Interviewer: The site on this DUF2283 domain-containing protein from Bacteroidota mixes charge with grease: lysines beside nonpolar residues on a helix, then strands and loops offering backbone hydrogen bonds. How does an antibody Fv satisfy both?

The target sequence is: MKYRIDIGSPVDYEELVAYVIINGQQVALINQDKGSNAVMVELLDTHANGKGVEFDVLIEALQKAKKILLG

The starting Fv is: VH: EVQLVESGGGLMRPGGSLKLSCAASGFTFSKYFMSWVRQTPEKRLEWVAYINSDGDLPYYADTEKGRFTISRDNAKNTLYLQLSSLKIEDTAMYYCVRIDVKRGGLDYWGQGTSVTVSS VL: DIKMTQSPSSMYASLGERVTFTCKASQDVETLVSWFQQRPGKSPKTLIYRTSKLFDGVPSRFSGSGSGQDYSLTISSLEYEDMGVYFCLQHGGGTMTFGGGTKLELK

Here is the predicted structure of the unmutated complex.
């Protein structure tokens, strides 16, 4: 698998979120608290991986996560 | 009305293979995640696998890694579970279960199909 | 792995009694907890999702609550049709783990 998309419900958010996981590390959080027309991405630090994540894999994962949340 | 109908179970010997099917009707199959959950003879429920709506993100329980394959055919409204290298411990009732991601939970269960593995 | 501990394994109650089932997770599960009822010889049936939300057609005598690691299901006034086994499930973090179940029997 190039990535995982996990659904969460952390206390800081009113709606479900999607966690984007690449190489076993969470790299982004997708939320919809501002509504389905204003989906937001929180990008997380990947410096511990040393080289970051592949560009095309990240883009595909973010698009998939948004599709999953919005249905 | 939501319906999930499992089939393909049977009596198997250890090391065998079996493919389970779940025919779905009464809803737009391609909008939902789907899962397999099994119930052992001791009545414990164990998650086996789930798969996203598009069928390209399969997820497996650690204990089943590498032996089972979940897949779906959205054109046929059918969920599959390929069981390989069967063990006695795989003896269970296998349930097809729908996942509603927007509600955040499992919602509808099928009636199950029985798999028995014995020597 | 996340463990879900249900206790006790069985309980007895009288009709009209308030009954509470509990589940404890081994870590925070972000309220992604569901409850199911299984009557003898039947498949499980969903009662509660996301800790406290009633599934369609479930009687209002059922309610759920919890946060973090501690979750409960309550029947406010027990009826005959409520006999069976009750299971909790966590489904946060990309995995799913069921509790061992609690069997509810009439006194």

Designer: All structures and binding effects here come from computation, not measurement. H: and L: mark the antibody's heavy and light chains, target residues have no prefix, and numbering is sequential along each chain. Initially, CDR-H2 faces the helical lysines and the N-terminal strand, CDR-H1 and CDR-H3 meet isoleucines, and the light chain covers the region around Ser9.

Interviewer: The first step pairs H:Phe33Tyr in CDR-H1 with H:Asp56Lys in CDR-H2. The phenylalanine rests on Ile68, and the aspartate forms a salt bridge with Lys64. What happens?

Designer: Predicted affinity decreases sharply, and no reliable binding mode emerges. A lysine facing Lys64 probably turns attraction into repulsion, though the added hydroxyl may also contribute.

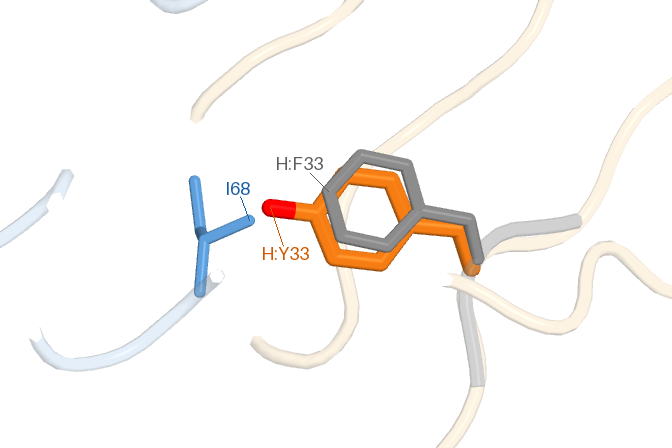
H:Phe33Tyr near Ile68, overlaid on the earlier pose, with old side chains gray, new ones orange and target residues blue. The close-ups each come from a single predicted structure, whose polar contacts are dashed; some don't hold up in repeat predictions, and the text doesn't count them.

Interviewer: What about H:Phe33Leu with H:Val101His, whose CDR-H3 valine lies against Ile7?

Designer: The calculation disfavors the pair. H:Leu33 has no lasting contact, H:His101 leans on Ile68 instead of Ile7, and H:Asp56 ends up near the like-charged Glu60. Leucine may lack the ring's reach.

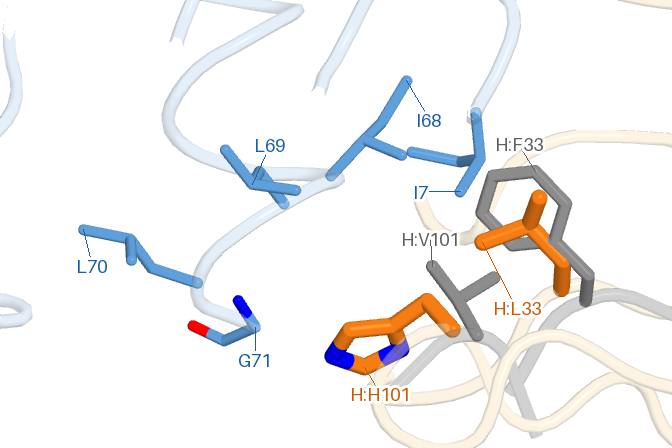
H:Val101His and H:Phe33Leu with Ile7, Ile68 and Leu70.

Interviewer: Now H:Phe33Leu comes with H:Leu57Ser. That CDR-H2 leucine nestles among Met1, Tyr3, Ile5 and Lys64.

Designer: This is strongly disfavored, and the complex cannot be placed with confidence. Serine is small and polar, so the two mutations plausibly strip nonpolar surface from two patches at once.

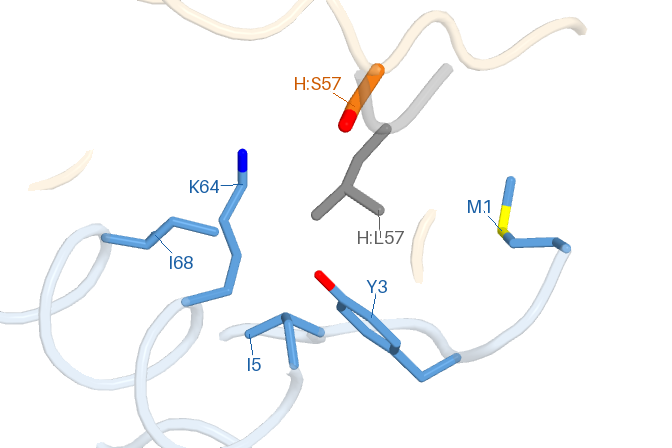
H:Leu57Ser with Met1, Tyr3, Ile5 and Lys64.

Interviewer: And H:Phe33Leu with H:Asp54Pro, where the aspartate bridges Lys64 and Lys67?

Designer: There is a large decrease in predicted affinity, again without a trustworthy structure. Proline has no charge to offer the lysines and could distort CDR-H2, but its effect is entangled with losing the ring.

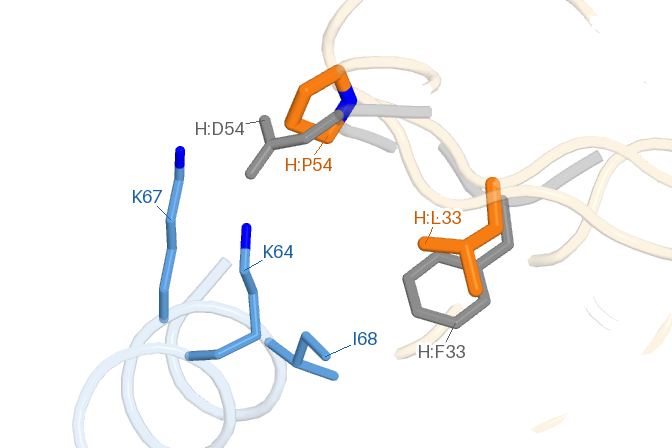
H:Asp54Pro and H:Phe33Leu overlaid on the earlier pose, with Lys64, Lys67 and Ile68.

Interviewer: Next come H:Phe33Trp, H:Pro58Val and L:Gly94Asp. The proline grazes Met1, and the CDR-L3 glycine's backbone hydrogen-bonds to Arg4.

Designer: The calculation heavily disfavors them and leaves the docking uncertain. Tryptophan might crowd Ile68, or the other mutations might reshape their loops.

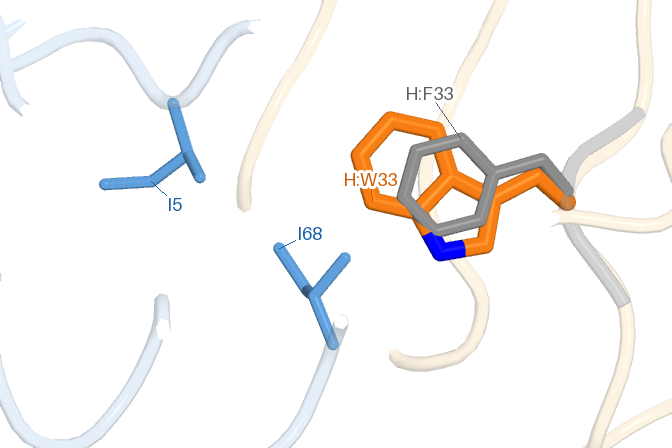
H:Phe33Trp overlaid on the earlier pose, with Ile5 and Ile68.

Interviewer: H:Phe33Leu also appears with L:Glu30Leu and L:Leu32Ala in CDR-L1. The glutamate hydrogen-bonds to Tyr19 and the Ser9 backbone and touches Pro10; the leucine covers Gly8 and Ser9.

Designer: Predicted affinity decreases steeply, with no dependable pose. Leucine cannot make the glutamate's hydrogen bonds, and alanine covers less surface, so both chains probably lose grip. The starting design remains the running best.

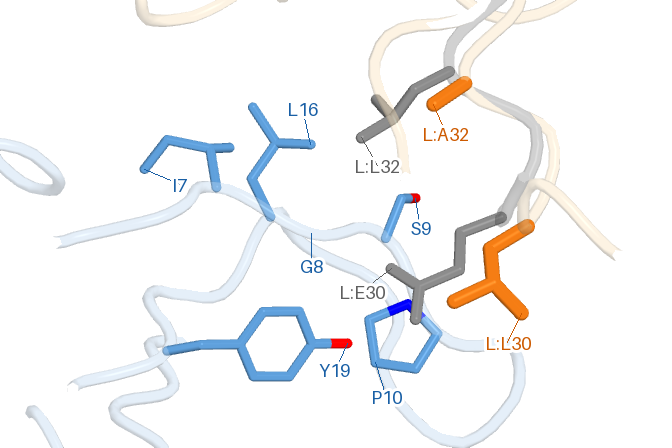
L:Glu30Leu and L:Leu32Ala overlaid on the earlier pose, with Gly8, Ser9, Pro10 and Tyr19.

Interviewer: How about H:Asn52Asp and L:His91Phe? The CDR-H2 asparagine just brushes Lys64, while the CDR-L3 histidine has no consistent target contact.

Designer: Predicted affinity increases, and both mutations enter the running best. H:Asp52 forms a salt bridge with Lys64, joining H:Asp54 and H:Asp56, while L:Phe91 still makes no stable contact. Adding charge with almost no change in shape is the likelier explanation, although this step does not separate the two.

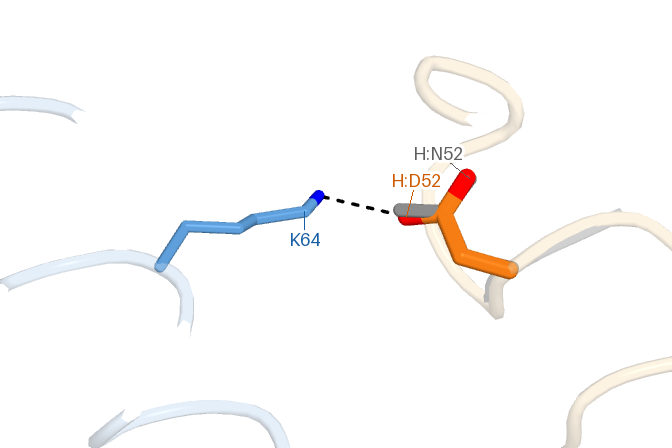
H:Asn52Asp beside Lys64.

Interviewer: From there, take H:Gly104Lys, L:Arg50Tyr and L:Gly92Asp. The glycines skim Leu16 and Ile7 respectively, and the CDR-L2 arginine lies on Leu16 and hydrogen-bonds to Ser9.

Designer: The trio is strongly disfavored, with no convincing complex. It puts charges beside two nonpolar residues and removes the arginine, any of which could be costly.

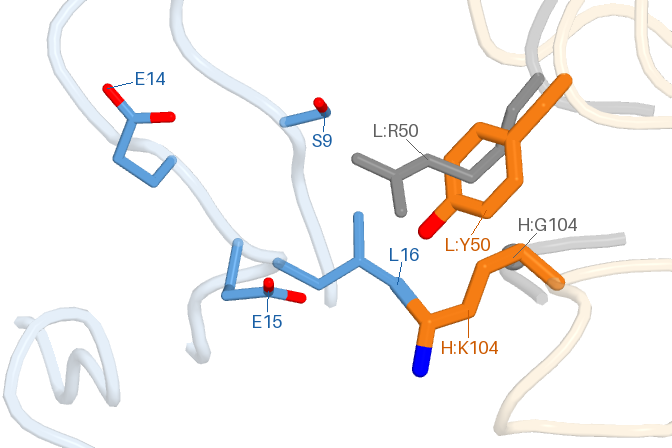
L:Arg50Tyr and H:Gly104Lys with Ser9, Glu14, Glu15 and Leu16.

Interviewer: Suppose those same glycines change through H:Gly104Ala and L:Gly92His.

Designer: The calculation favors this, and the running best takes both. H:Ala104 in CDR-H3 now sits against Leu16, whereas L:His92 finds no regular partner. A methyl group filling a small nonpolar gap is a reasonable explanation, though histidine could help indirectly.

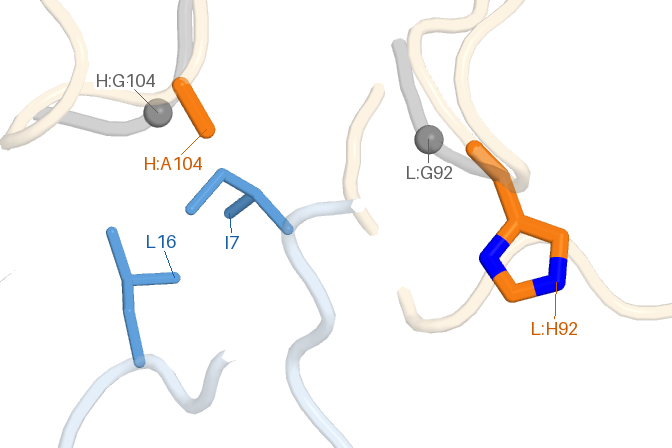
H:Gly104Ala and L:Gly92His with Ile7 and Leu16.

Interviewer: What of H:Leu57Phe, H:Tyr59Leu and L:Glu30Leu? Besides the leucine's contacts around Ile5 and the glutamate's around Ser9, this involves a tyrosine that lies along Arg4 and hydrogen-bonds to the Ile5 backbone.

Designer: A large decrease in predicted affinity follows, and the binding mode is unresolved. Two hydrogen-bonding side chains disappear, probably leaving polar target groups unsatisfied, and phenylalanine may fit the leucine's space poorly.

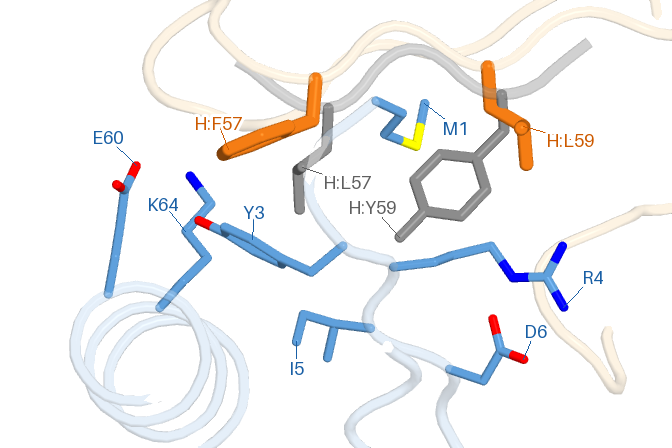
H:Leu57Phe and H:Tyr59Leu with Met1, Tyr3, Arg4, Ile5 and Lys64.

Interviewer: Then we have H:Phe33Leu, H:Asp52Asn and L:Gly94Leu. These replace the ring on Ile68, a bridge to Lys64, and a glycine now only lightly touching Arg4 and Asp6.

Designer: They are heavily disfavored, and no arrangement is credible. Lost charge, lost packing and new bulk in CDR-L3 are all candidate causes.

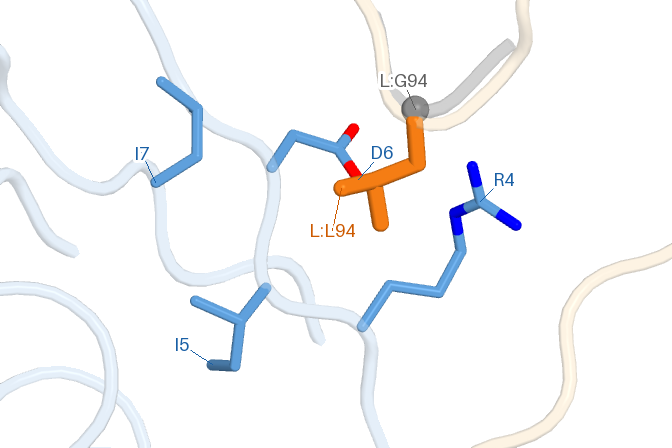
L:Gly94Leu overlaid on the earlier pose, with Arg4, Ile5, Asp6 and Ile7.

Interviewer: What if the ring stays, and H:Asp52Asn accompanies L:Gly94Ser at those same sites?

Designer: Predicted affinity still decreases greatly. L:Ser94 gains hydrogen bonds to Arg4 and, through its backbone, Asp6. But H:Asn52 hardly reaches Lys64, H:Leu57 leaves Ile5, and L:Gly93 loses its backbone bond to Arg4. New local contacts apparently cannot repay the salt bridge and the disturbance elsewhere.

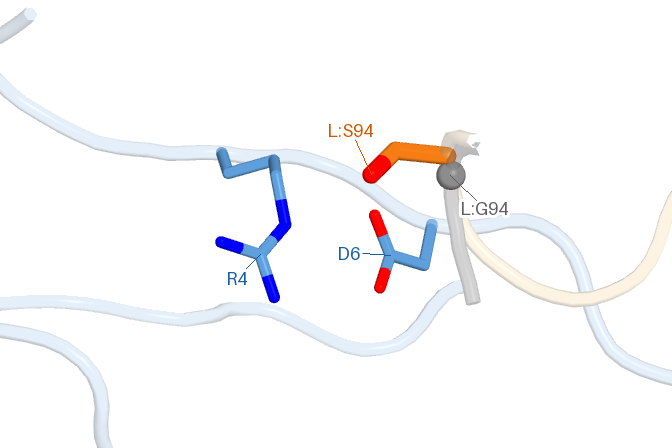
L:Gly94Ser with Arg4 and Asp6.

Interviewer: Consider H:Asp54Leu and L:Leu32Met, changing the partner of both lysines and the cover over Gly8 and Ser9.

Designer: This combination is disfavored. L:Met32 keeps those contacts and adds Ile7, but H:Leu54 makes only glancing contact with Lys64 and Lys67. The missing salt bridges probably outweigh the extra packing.

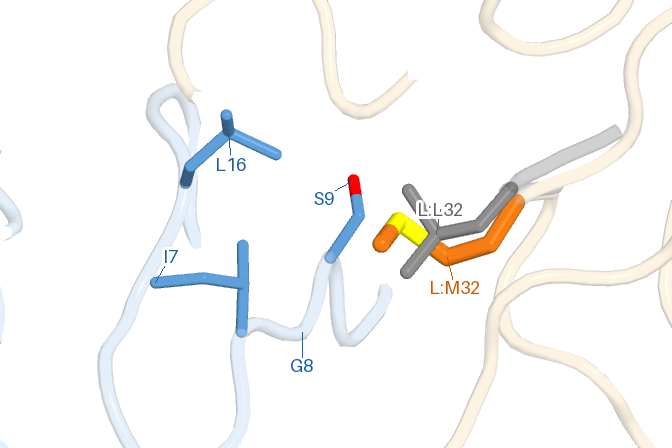
L:Leu32Met with Ile7, Gly8, Ser9 and Leu16.

Interviewer: How do H:Ala104Gly and L:Leu32Ser fare, replacing the methyl on Leu16 and that same leucine?

Designer: They bring a steep decrease in predicted affinity. H:Gly104 scarcely meets Leu16, and L:Ser32 only skims Ser9. The unchanged L:Glu30 also loses its hold on Ser9 and its packing against Tyr19, suggesting that the leucine helps position its neighbor.

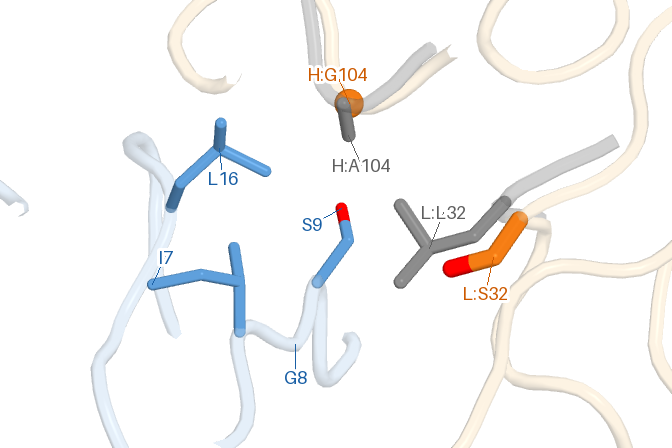
L:Leu32Ser and H:Ala104Gly with Gly8, Ser9 and Leu16.

Interviewer: Another step joins H:Ala104Gly to L:Glu30Lys and L:Gly93Leu. The old residues contact Leu16, the Ser9 and Tyr19 region, and Arg4, respectively.

Designer: The calculation strongly disfavors it. L:Leu93 gains a backbone bond with Ile7 and touches Tyr19, but the Arg4 bond goes and the Leu16 contact fades. L:Lys30 merely rests on Ser9, probably because an amine cannot accept hydrogen bonds as the carboxylate does.

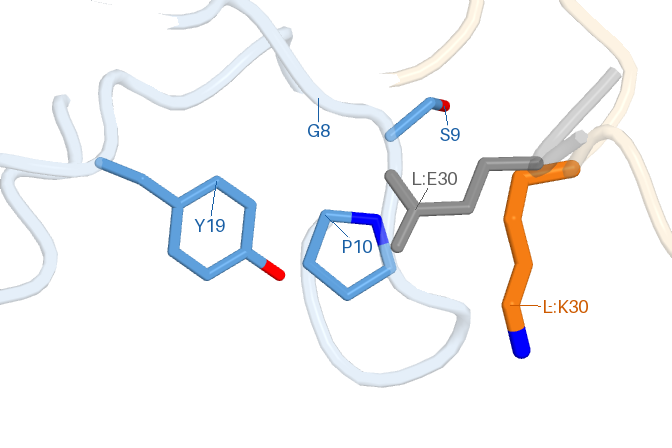
L:Glu30Lys with Gly8, Ser9, Pro10 and Tyr19.

Interviewer: And H:Asp52Gly with L:Phe91Leu? The aspartate pairs with Lys64, and the phenylalanine now grazes Ile7.

Designer: Predicted affinity decreases by a wide margin. H:Gly52 loses touch with the target, while L:Leu91 still grazes Ile7. H:Leu57 slips off Met1 and Ile5, and the L:Gly93 bond to Arg4 breaks. Similar losses accompany asparagine at H:52, so the aspartate may steady the wider interface.

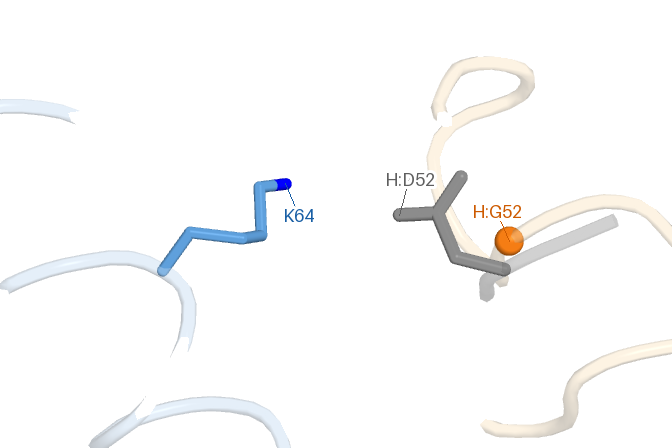
H:Asp52Gly beside Lys64.

Interviewer: What about H:Pro58Met, H:Ile99Leu and L:Met96Leu? The proline brushes Met1, and the others, in CDR-H3 and CDR-L3, have no persistent target contact.

Designer: The calculation favors all three together, and they join the running best. Their own contacts are unchanged and do not explain it. Elsewhere, H:Asp56 settles against Lys64, H:Val101 adds Ile68, and L:Phe91 closes onto Ile7. Perhaps the loops are better supported from behind.

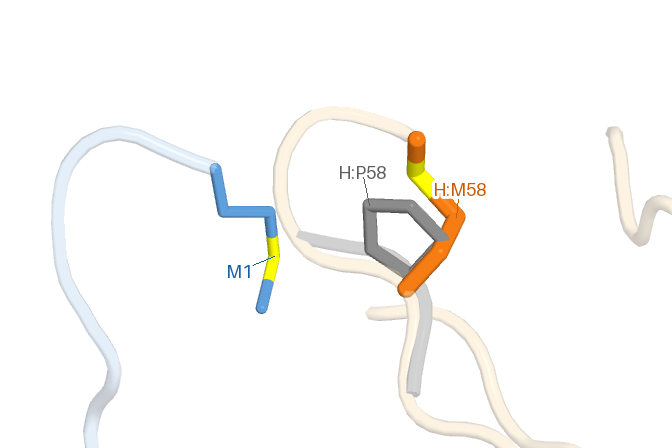
H:Pro58Met beside Met1.

Interviewer: Take H:Asp54Glu with L:Glu30Val, at the bridge to both lysines and the hydrogen-bond partner of Ser9 and Tyr19.

Designer: Predicted affinity decreases. H:Glu54 keeps both salt bridges and lies along Lys67, though H:Asp56 loses its packing on Lys64. L:Val30 touches only Val11. The lost light-chain hydrogen bonds are the likelier cause, so glutamate at H:54 remains an open question.

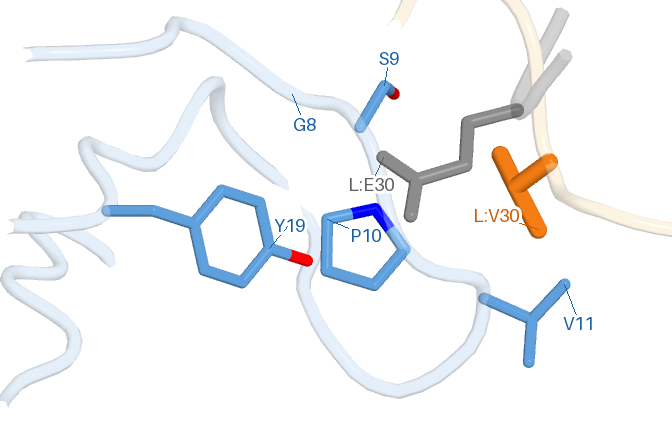
L:Glu30Val with Ser9, Pro10, Val11 and Tyr19.

Interviewer: Which design comes out best overall?

Designer: The one carrying H:Asn52Asp, H:Pro58Met, H:Ile99Leu, H:Gly104Ala, L:His91Phe, L:Gly92His and L:Met96Leu. Its predicted affinity is far above that of the start, and its interface is modelled with confidence.

Its sequence is: VH: EVQLVESGGGLMRPGGSLKLSCAASGFTFSKYFMSWVRQTPEKRLEWVAYIDSDGDLMYYADTEKGRFTISRDNAKNTLYLQLSSLKIEDTAMYYCVRLDVKRAGLDYWGQGTSVTVSS VL: DIKMTQSPSSMYASLGERVTFTCKASQDVETLVSWFQQRPGKSPKTLIYRTSKLFDGVPSRFSGSGSGQDYSLTISSLEYEDMGVYFCLQFHGGTLTFGGGTKLELK

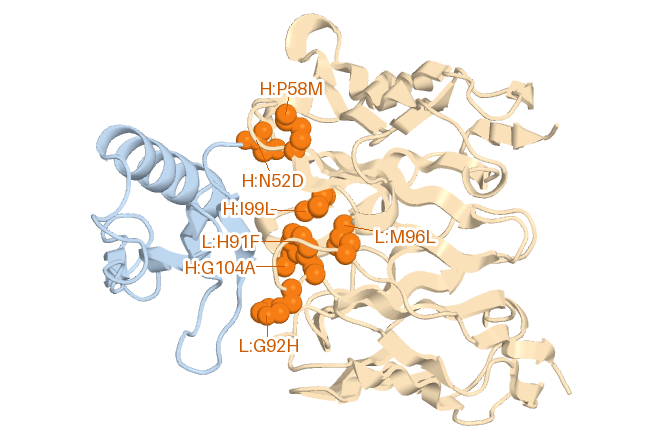
The whole final complex, with the target pale blue, the binder pale orange and side chains that differ from the start as orange spheres.

Interviewer: So what does this target want from a binder?

Designer: The predictions favor carboxylates at H:52, H:54 and H:56 around Lys64 and Lys67. They favor fitted nonpolar side chains nearby: H:Phe33 on Ile68, H:Leu57 beside Ile5, H:Val101 and L:Phe91 at Ile7, H:Ala104 on Leu16, and L:Leu32 over Gly8 and Ser9. Hydrogen bonds come from H:Tyr59 to the Ile5 backbone, L:Glu30 to Ser9 and Tyr19, and the L:Gly93 backbone to Arg4, while L:Arg50 lies against Leu16.

They disfavor designs that neutralize or reverse the acidic cluster, replace H:Phe33 or L:Glu30, shrink the nonpolar contacts, or add side chains at L:93 and L:94. Because the mutations come in groups, these preferences are firmer for the combinations than for any single residue.